Side-chain changes in a minibinder against a DUF35 protein

The target was a DUF35 domain-containing protein from Actinomycetes: MLDAVIGGSTYAFGVQLRLTSTAQDGRRTPLLGGAGREAMFQYCPNWGLPHMTPPDQTGARVLAFSKENIHPGDEVRVVIVPPYPQMVGEWTRIVVGDVLPMYEGPRVCGHGRVLWRRGTQLPVPRRDEEMFRAWVLDPSTPAEPD

The starting design was a 71-residue minibinder: MKKKPDKVKVIIEKGDSEVIVEADFKKGKFRSSAKAKEDDEDEVGDLFSIANLIKEELIKKGIPEVKFTLD

Structure prediction before any mutation:
């Protein structure tokens, strides 16, 4: 399922995502989310990075959401994974506390605050996938091994 | 040995809406965008996500461009 064009190092980011409310020009309908394996990596938005000039954006797939249906205005936990090895360098600058706009085309439909960053691989190893999913479902669970 | 395209582009047209995602790795232009010609921005957003999934497959297969027209 995950991109296997080129194996290599990437990052996973734990993000507190807030969808923009409909009143503030966000989505009118909810996103379909979930943390199950069948939902994994089905949503592929783009993200703005602090060092990019808007509306420049780059992709990171959502591995999992903490809610099944994410309504405009909701906050959810997500794990995102940049799938393009050529772009990983752009993501190395992203640190805890950064706020990333989430794009669907020209529209900013949410903002994500970075809570953690962890190195991982493409394709994402099963052990990492399970750990990230566990964090999404229970944020007291460590996203990094001790 | 797999070929890696310098530029990858996916175009999806549906009704009056058009979604374009592209990357140009040789020129160092790393962006994806969508264009909408009507007020149904959620539909365009959903198409954008699909186009990104297709783009990843094109990179894997070494295909530089594809266009879909949906009813």
């Amino acid at each position: 399922m995950l991109d296997a064009v080129i194996g290599g190092s990437t990052y996973a980011f734990g993000v507190q995502l807030r969808l923009t409310s409909t009143a503030q020009d966000g989505r009118r309908t909810p996103l379909l989310g979930g943390a199950g394996r069948e939902a994994m990596f089905q949503y592929c938005p783009n993200w703005g990075l602090p060092h990019m000039t808007p509306p420049d954006q780059t992709g990171a797939r959502v591995l999992a959401f903490s809610k099944e249906n994410i309504h405009p205005g909701d906050e959810v936990r997500v794990v995102i994974v940049p799938p393009y090895p050529q772009m990983v360098g752009e993501w190395t600058r992203i640190v805890v506390g950064d706020v990333l706009p989430m794009y669907e085309g020209p529209r900013v439909c949410g903002h994500g605050r970075v809570l953690w960053r962890r190195g991982t691989q493409l394709p994402v190893p099963r052990r990492d996938e399970e750990m990230f999913r566990a964090w999404v479902l229970d944020p007291s669970t460590p996203a990094e091994p001790d | 040995m797999k070929k890696k395209p310098d530029k990858v582009k996916v175009i999806i047209e549906k009704g009056d809406s058009e979604v374009i995602v592209e990357a140009d790795f040789k020129k160092g232009k790393f962006r994806s965008s969508a264009k909408a010609k009507e007020d149904d921005e959620d539909e365009v957003g959903d198409l954008f996500s699909i186009a990104n999934l297709i783009k990843e497959e094109l990179i894997k297969k070494g295909i530089p461009e594809v266009k879909f027209t949906l009813d």

The binder met the target mainly through its first helix and third strand. The helix ran from a basic patch on the target (Arg27, Arg28 and Arg107), past the loop around Cys44, to Arg61 and Tyr84, while the strand lay by the target's Asp56 and Met87. All structures and binding outcomes here were computed, with nothing measured in the lab. Each variant was made from the best design so far, called the parent, and compared with it.

In terms of binding the target, N52S presumably made the binder inferior to the parent. The binder's Asn52, on the helix, had hydrogen bonded to the target's Asn46 and Cys44 backbone. Serine may be too short to bridge them, though the variant could not be placed reliably enough to check.

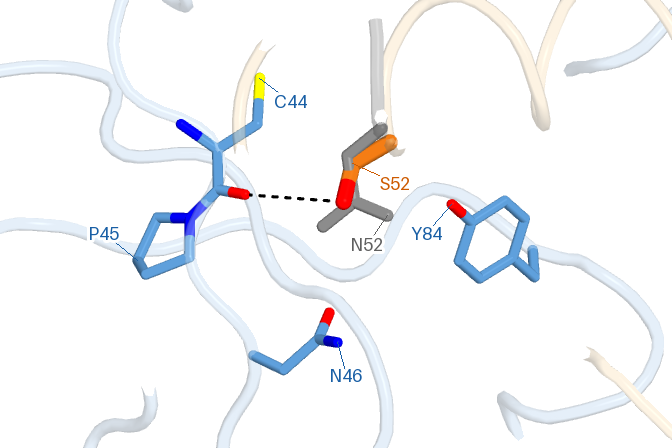
N52S near target Cys44, Asn46 and Tyr84, with the old side chain gray, the new one orange and target residues blue. Only one of the repeated predictions is pictured each time, with dashes for its possible hydrogen bonds; only those that persist from model to model count as bonds in the text.

By the model's reckoning, A34Y+N52L+E56V was a weaker binder than the parent. Leucine cannot make the side-chain hydrogen bonds of binder Asn52, and valine cannot replace the salt bridge from binder Glu56 to target Arg61. The tyrosine added bulk where the strand had grazed target Pro106. With no dependable model of the complex, any of these could have been responsible.

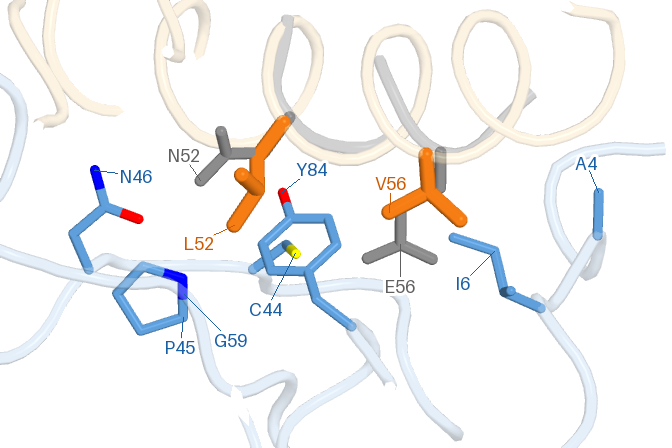
N52L+E56V near target Cys44, Asn46 and Tyr84.

Under D42G+F48R+K60V, predicted affinity went down sharply. Binder Asp42 had hydrogen bonded to the target's Arg28 and Thr29 and paired with its Arg107, while binder Phe48 had rested on target Pro45, Asn46, Glu104 and Gly105. Binder Lys60 had no stable contact. The new arrangement was uncertain, but losing both a polar anchor and an aromatic ring was a plausible cause.

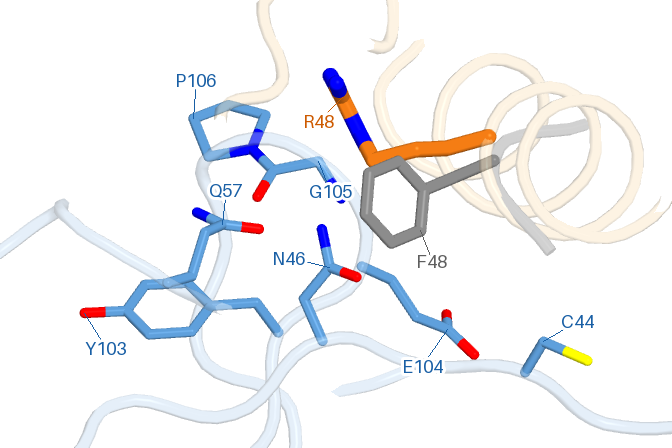
F48R near target Asn46, Glu104, Gly105 and Pro106.

With S32I+A34E+E41Q introduced, the computed affinity fell. The binder's Ser32 and Ala34, both on the strand, had only brushed the target, and glutamine removed the charge that paired binder Glu41 with target Arg107. Again no trustworthy placement emerged, leaving the cause open.

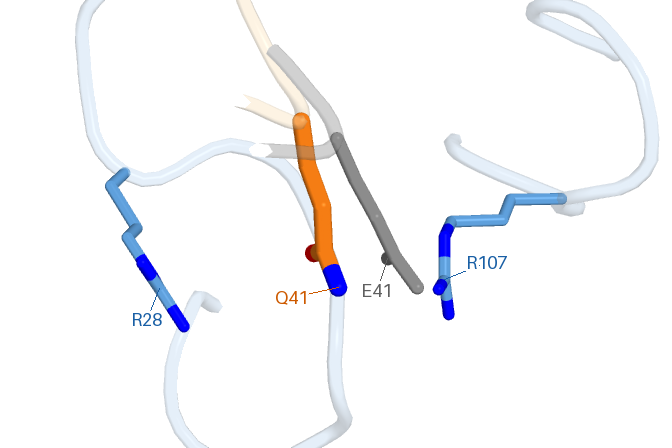
E41Q near target Arg28 and Arg107.

Next to the parent, K4P+A34G+K55D was predicted to bind better, and it became the new parent. Binder Asp55 lay against target Tyr84 without the lysine's hydrogen bond, and the loop proline and strand glycine made little or no contact. Elsewhere on the strand, binder Lys29 gained a salt bridge to target Asp56, and binder Phe30 a backbone hydrogen bond to target Gln57. A better-seated strand may explain the gain, but no single change could be credited.

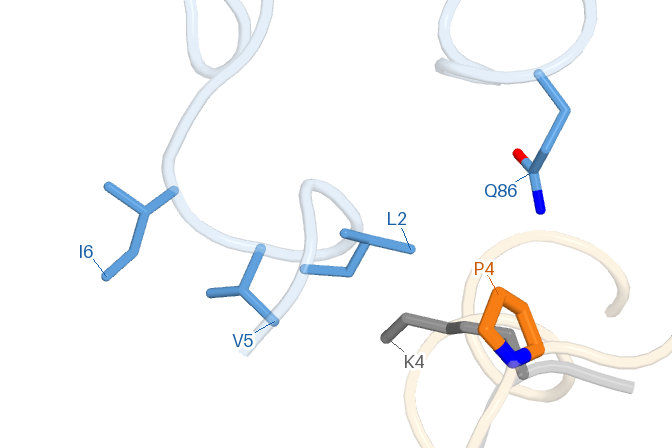
K4P near target Val5, Ile6 and Gln86.

Carrying P4I+D46Q+E56N, the binder was expected to attach far less firmly. Its Asp46 and Glu56 had formed salt bridges with target Arg27 and Arg61. None of the new residues held a lasting contact, and the binder shifted on the target. Neutralizing both acids probably loosened the helix.

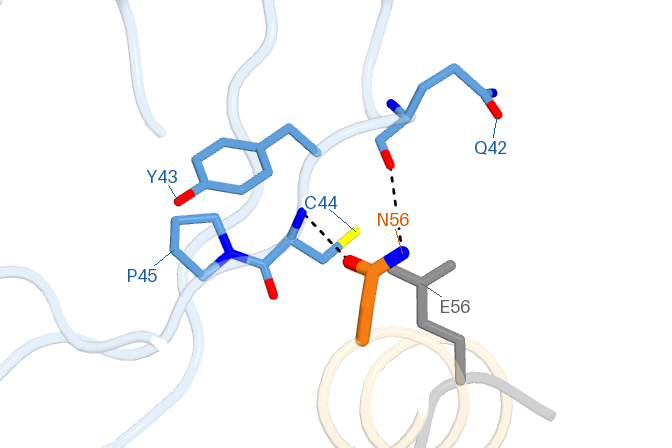
E56N near target Gln42, Tyr43 and Cys44, with the old binder laid onto the new pose.

For target binding, E41L was presumably superior to the parent, and it was carried forward. By this stage binder Glu41 held target Arg107 only through a backbone hydrogen bond, which leucine kept. Nearby, binder Glu38 gained a salt bridge to target Arg28. Leucine favors helices and may have steadied this stretch, although its own contacts did not explain the gain.

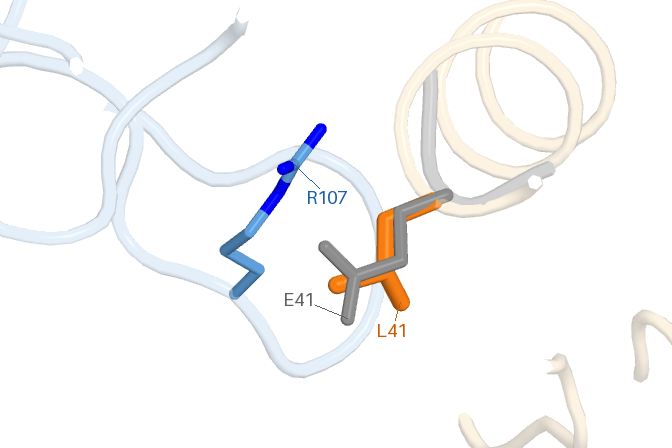
E41L beside target Arg107.

The model rated F30M+F48Y+K60R a stronger binder, making it the next parent. Like the phenylalanine before it, binder Met30 nestled among target Asn46, Gln57, Thr58, Tyr84 and Met87. Binder Tyr48 kept a ring against target Glu104, Gly105 and Pro106, and binder Arg60 touched target Val5 where lysine had touched Ala4. Such similar contacts did not reveal which change helped.

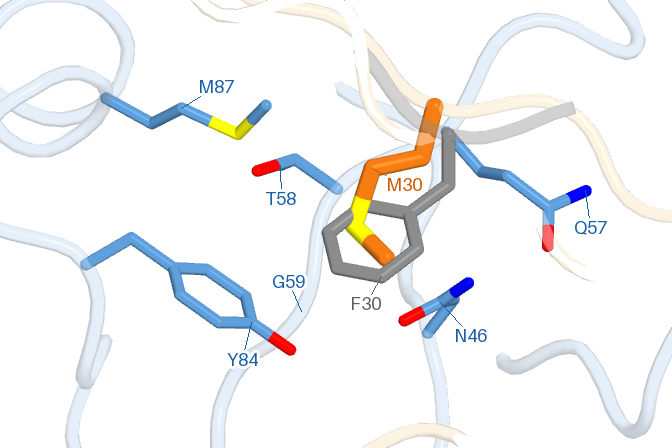
F30M among target Asn46, Gln57, Thr58, Tyr84 and Met87.

Under F25R+M30L+D46E, modelled affinity dropped steeply. The binder's loop residue Phe25 had covered target Tyr84, Gln86 and Met87, whereas arginine only skimmed Gln86. Binder Leu30 kept its backbone hydrogen bond but no longer packed against target Asn46, Gln57 or Tyr84. Since binder Glu46 preserved the salt bridge to target Arg27, the lost packing seemed the likelier cause.

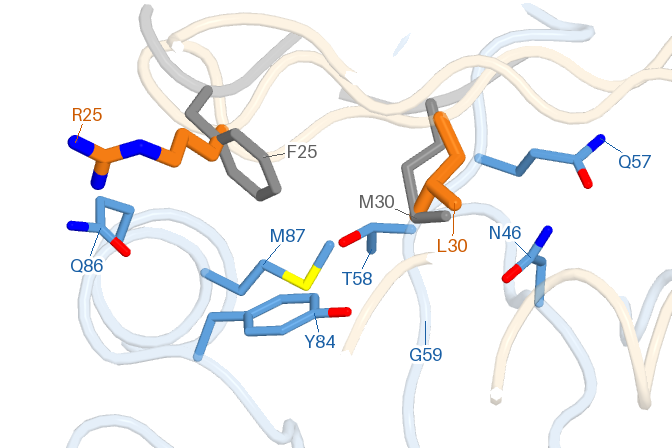
M30L+F25R near target Gln57, Tyr84, Gln86 and Met87.

With P4N+S49W+N52S in place, predicted affinity fell a long way. The binder's small Ser49 had hydrogen bonded to the target's Cys44 backbone, while tryptophan reached instead to target Leu32, Gln42, Tyr43 and Phe65. Binder Ser52 touched target Cys44 but lost the asparagine's hydrogen bonds, and binder Asn4 made no stable contact. The added bulk apparently did not make up for the lost polar network.

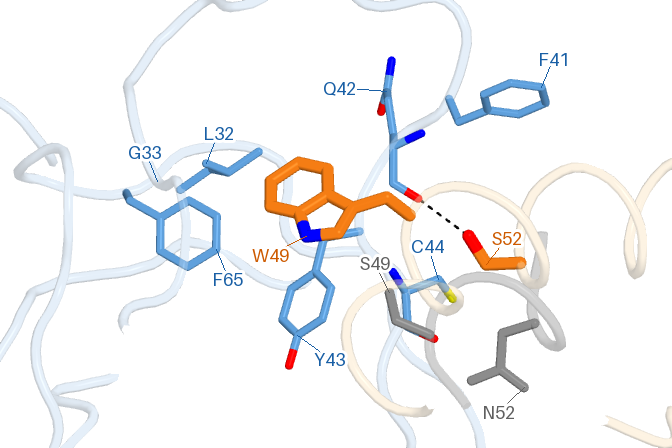
S49W+N52S near target Leu32, Tyr43, Cys44 and Phe65, with the old binder laid onto the new pose.

Compared with the parent, S32L was predicted to bind about equally well, and it was not kept. Binder Ser32 had hydrogen bonded to target Gln57 and touched Gly105, and leucine packed against both. Nonpolar contact may have roughly offset the missing hydrogen bond.

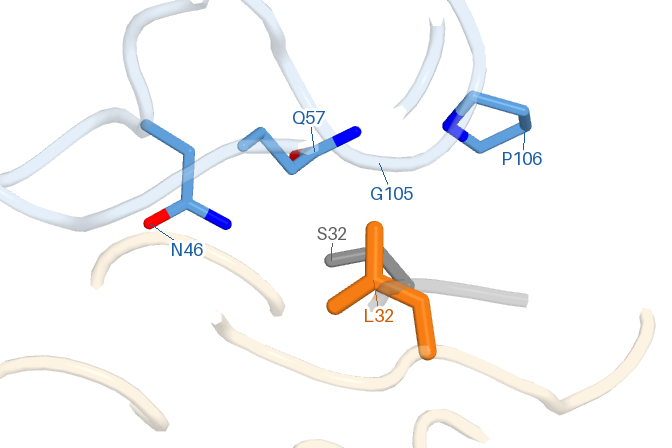
S32L near target Gln57 and Gly105.

Carrying F25V+M30F+E56N, the binder was expected to hold on less firmly. Its Phe30 reproduced the methionine's contacts, but its Val25 hardly reached the target patch that the larger ring had covered. Binder Asn56 still touched target Tyr84 but lost Pro83 and the salt bridge to Arg61. The changes at 25 and 56 were thus the more likely causes.

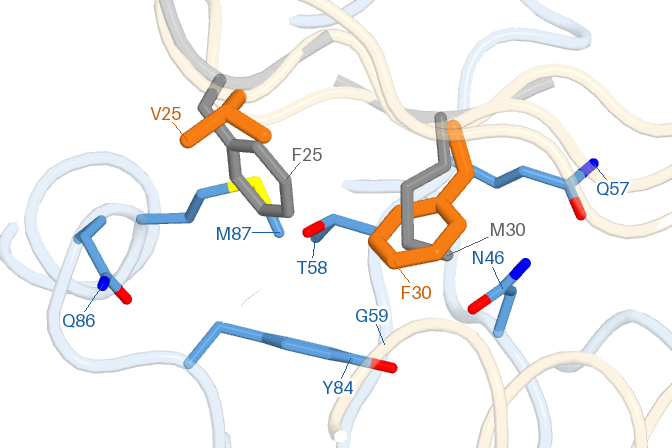
M30F+F25V near target Gln57, Tyr84, Gln86 and Met87.

As a binder, A23L+K29R+E56D was presumably far inferior to the parent. On the strands, binder Leu23 reached target Tyr84, and binder Arg29 kept the salt bridge to target Asp56. The binder's own Asp56, however, touched target Ile6 instead of Arg61, Pro83 and Tyr84, and binder Phe25 lost packing too. Aspartate has glutamate's charge with less reach, which suggested that length mattered here.

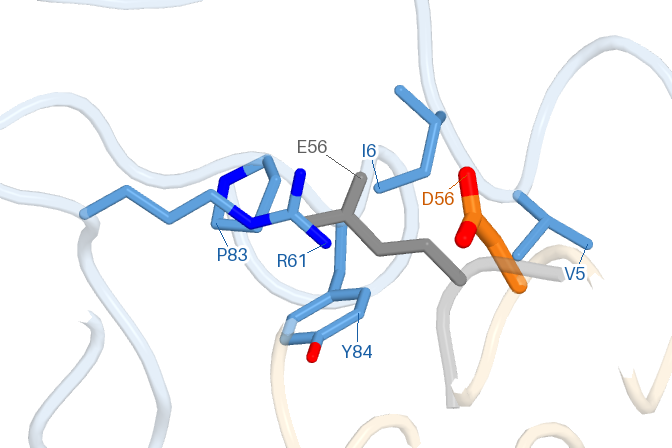
E56D near target Ile6, Arg61, Pro83 and Tyr84.

By the model's estimate, M30F+D39E+D55I was about as good a binder as the parent, which stayed in place. Binder Phe30 again matched the methionine's contacts, and binder Ile55 lay against target Tyr84 as aspartate had. On the helix, binder Glu39 lost the salt bridge that Asp39 had made with target Arg28. The tie could have hidden opposing effects.

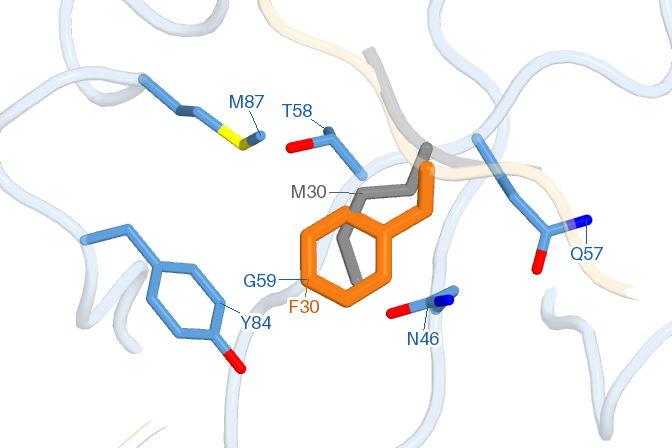
M30F among target Asn46, Gln57, Thr58, Tyr84 and Met87.

Under D55I alone, predicted affinity went up, and this variant became the parent. Binder position 55 still touched target Tyr84, but a hydrophobic side chain probably suits that ring better than a carboxylate does. The result also implied that M30F, D39E or both had cancelled this benefit in the previous variant.

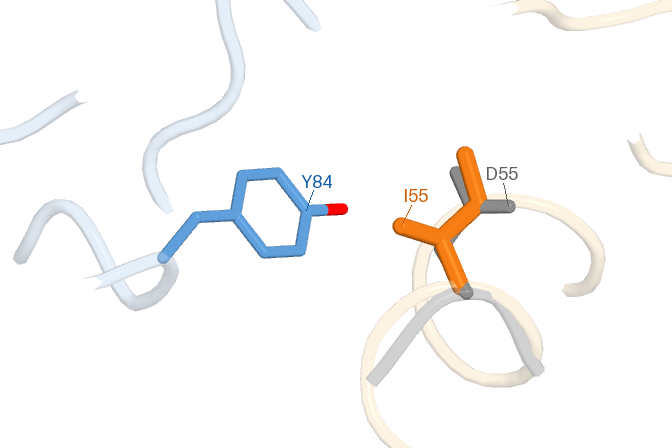
D55I beside target Tyr84.

With M1I+N52Y+R60Q introduced, computed affinity fell. Binder Tyr52 made new hydrogen bonds to target Gln57 and Gly105, but gave up the asparagine's bonds to Cys44 and Asn46. Binder Met30 also lost some packing, perhaps crowded by the ring. Positions 1 and 60 of the binder had little or no contact before or after, so suspicion rested mainly on the tyrosine.

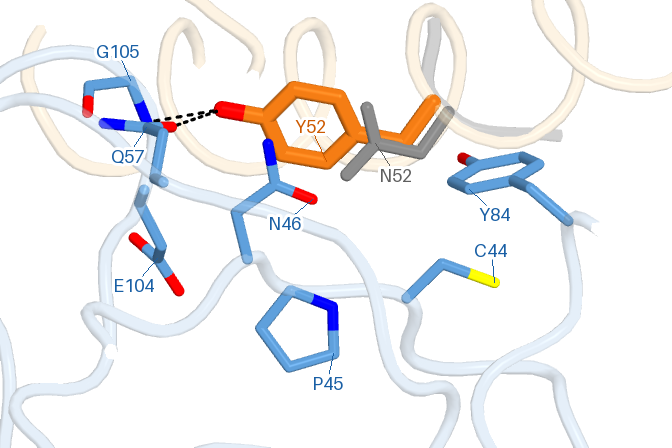
N52Y near target Cys44, Asn46, Gln57 and Gly105.

The best design overall was the D55I variant, which differed from the start by K4P+F30M+A34G+E41L+F48Y+K55I+K60R. It was predicted to bind far better than the starting design, with a confidently modelled interface.

Its sequence was: MKKPPDKVKVIIEKGDSEVIVEADFKKGKMRSSGKAKEDDLDEVGDLYSIANLIIEELIRKGIPEVKFTLD

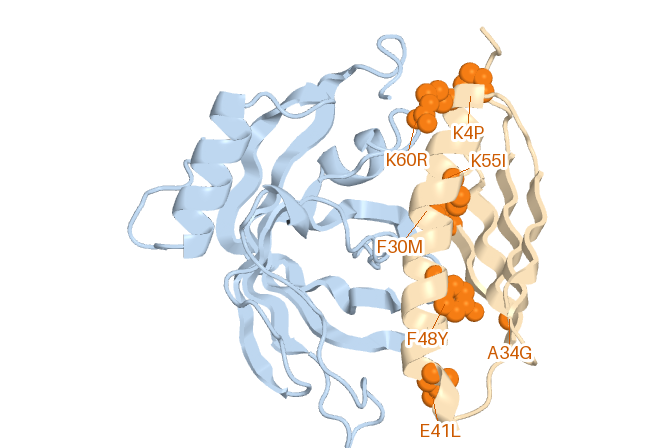
The final complex, with the target pale blue, the binder pale orange and side chains that differ from the start shown as orange spheres.

For this target, the predictions favored a binder with a compact polar center, where its Ser49 and Asn52 hydrogen bonded to the target's Cys44 loop. Every variant that replaced Asn52 fared worse, including serine on its own. They also favored acids facing the target's arginines, with binder Glu38, Asp39 and Asp42 at Arg28, Asp46 at Arg27, and the long Glu56 at Arg61. Binder position 41 did better as leucine, so an acid was not needed everywhere along the helix.

Around target Tyr84 and Met87, the preference was for hydrophobic side chains, namely the binder's Phe25, Met30 (or phenylalanine), Ile55 and Ile59. An aromatic ring at binder position 48 covered the target's Gly105 loop. The binder's strand was held by a backbone hydrogen bond to target Gln57 and by its Lys29 and Arg31 pairing with target Asp56. Though the evidence came mostly from combined changes, the predictions argued against shortening or neutralizing binder Glu56, removing Asp42, giving up the rings at 25 and 48, or forcing bulky residues into 49 and 52.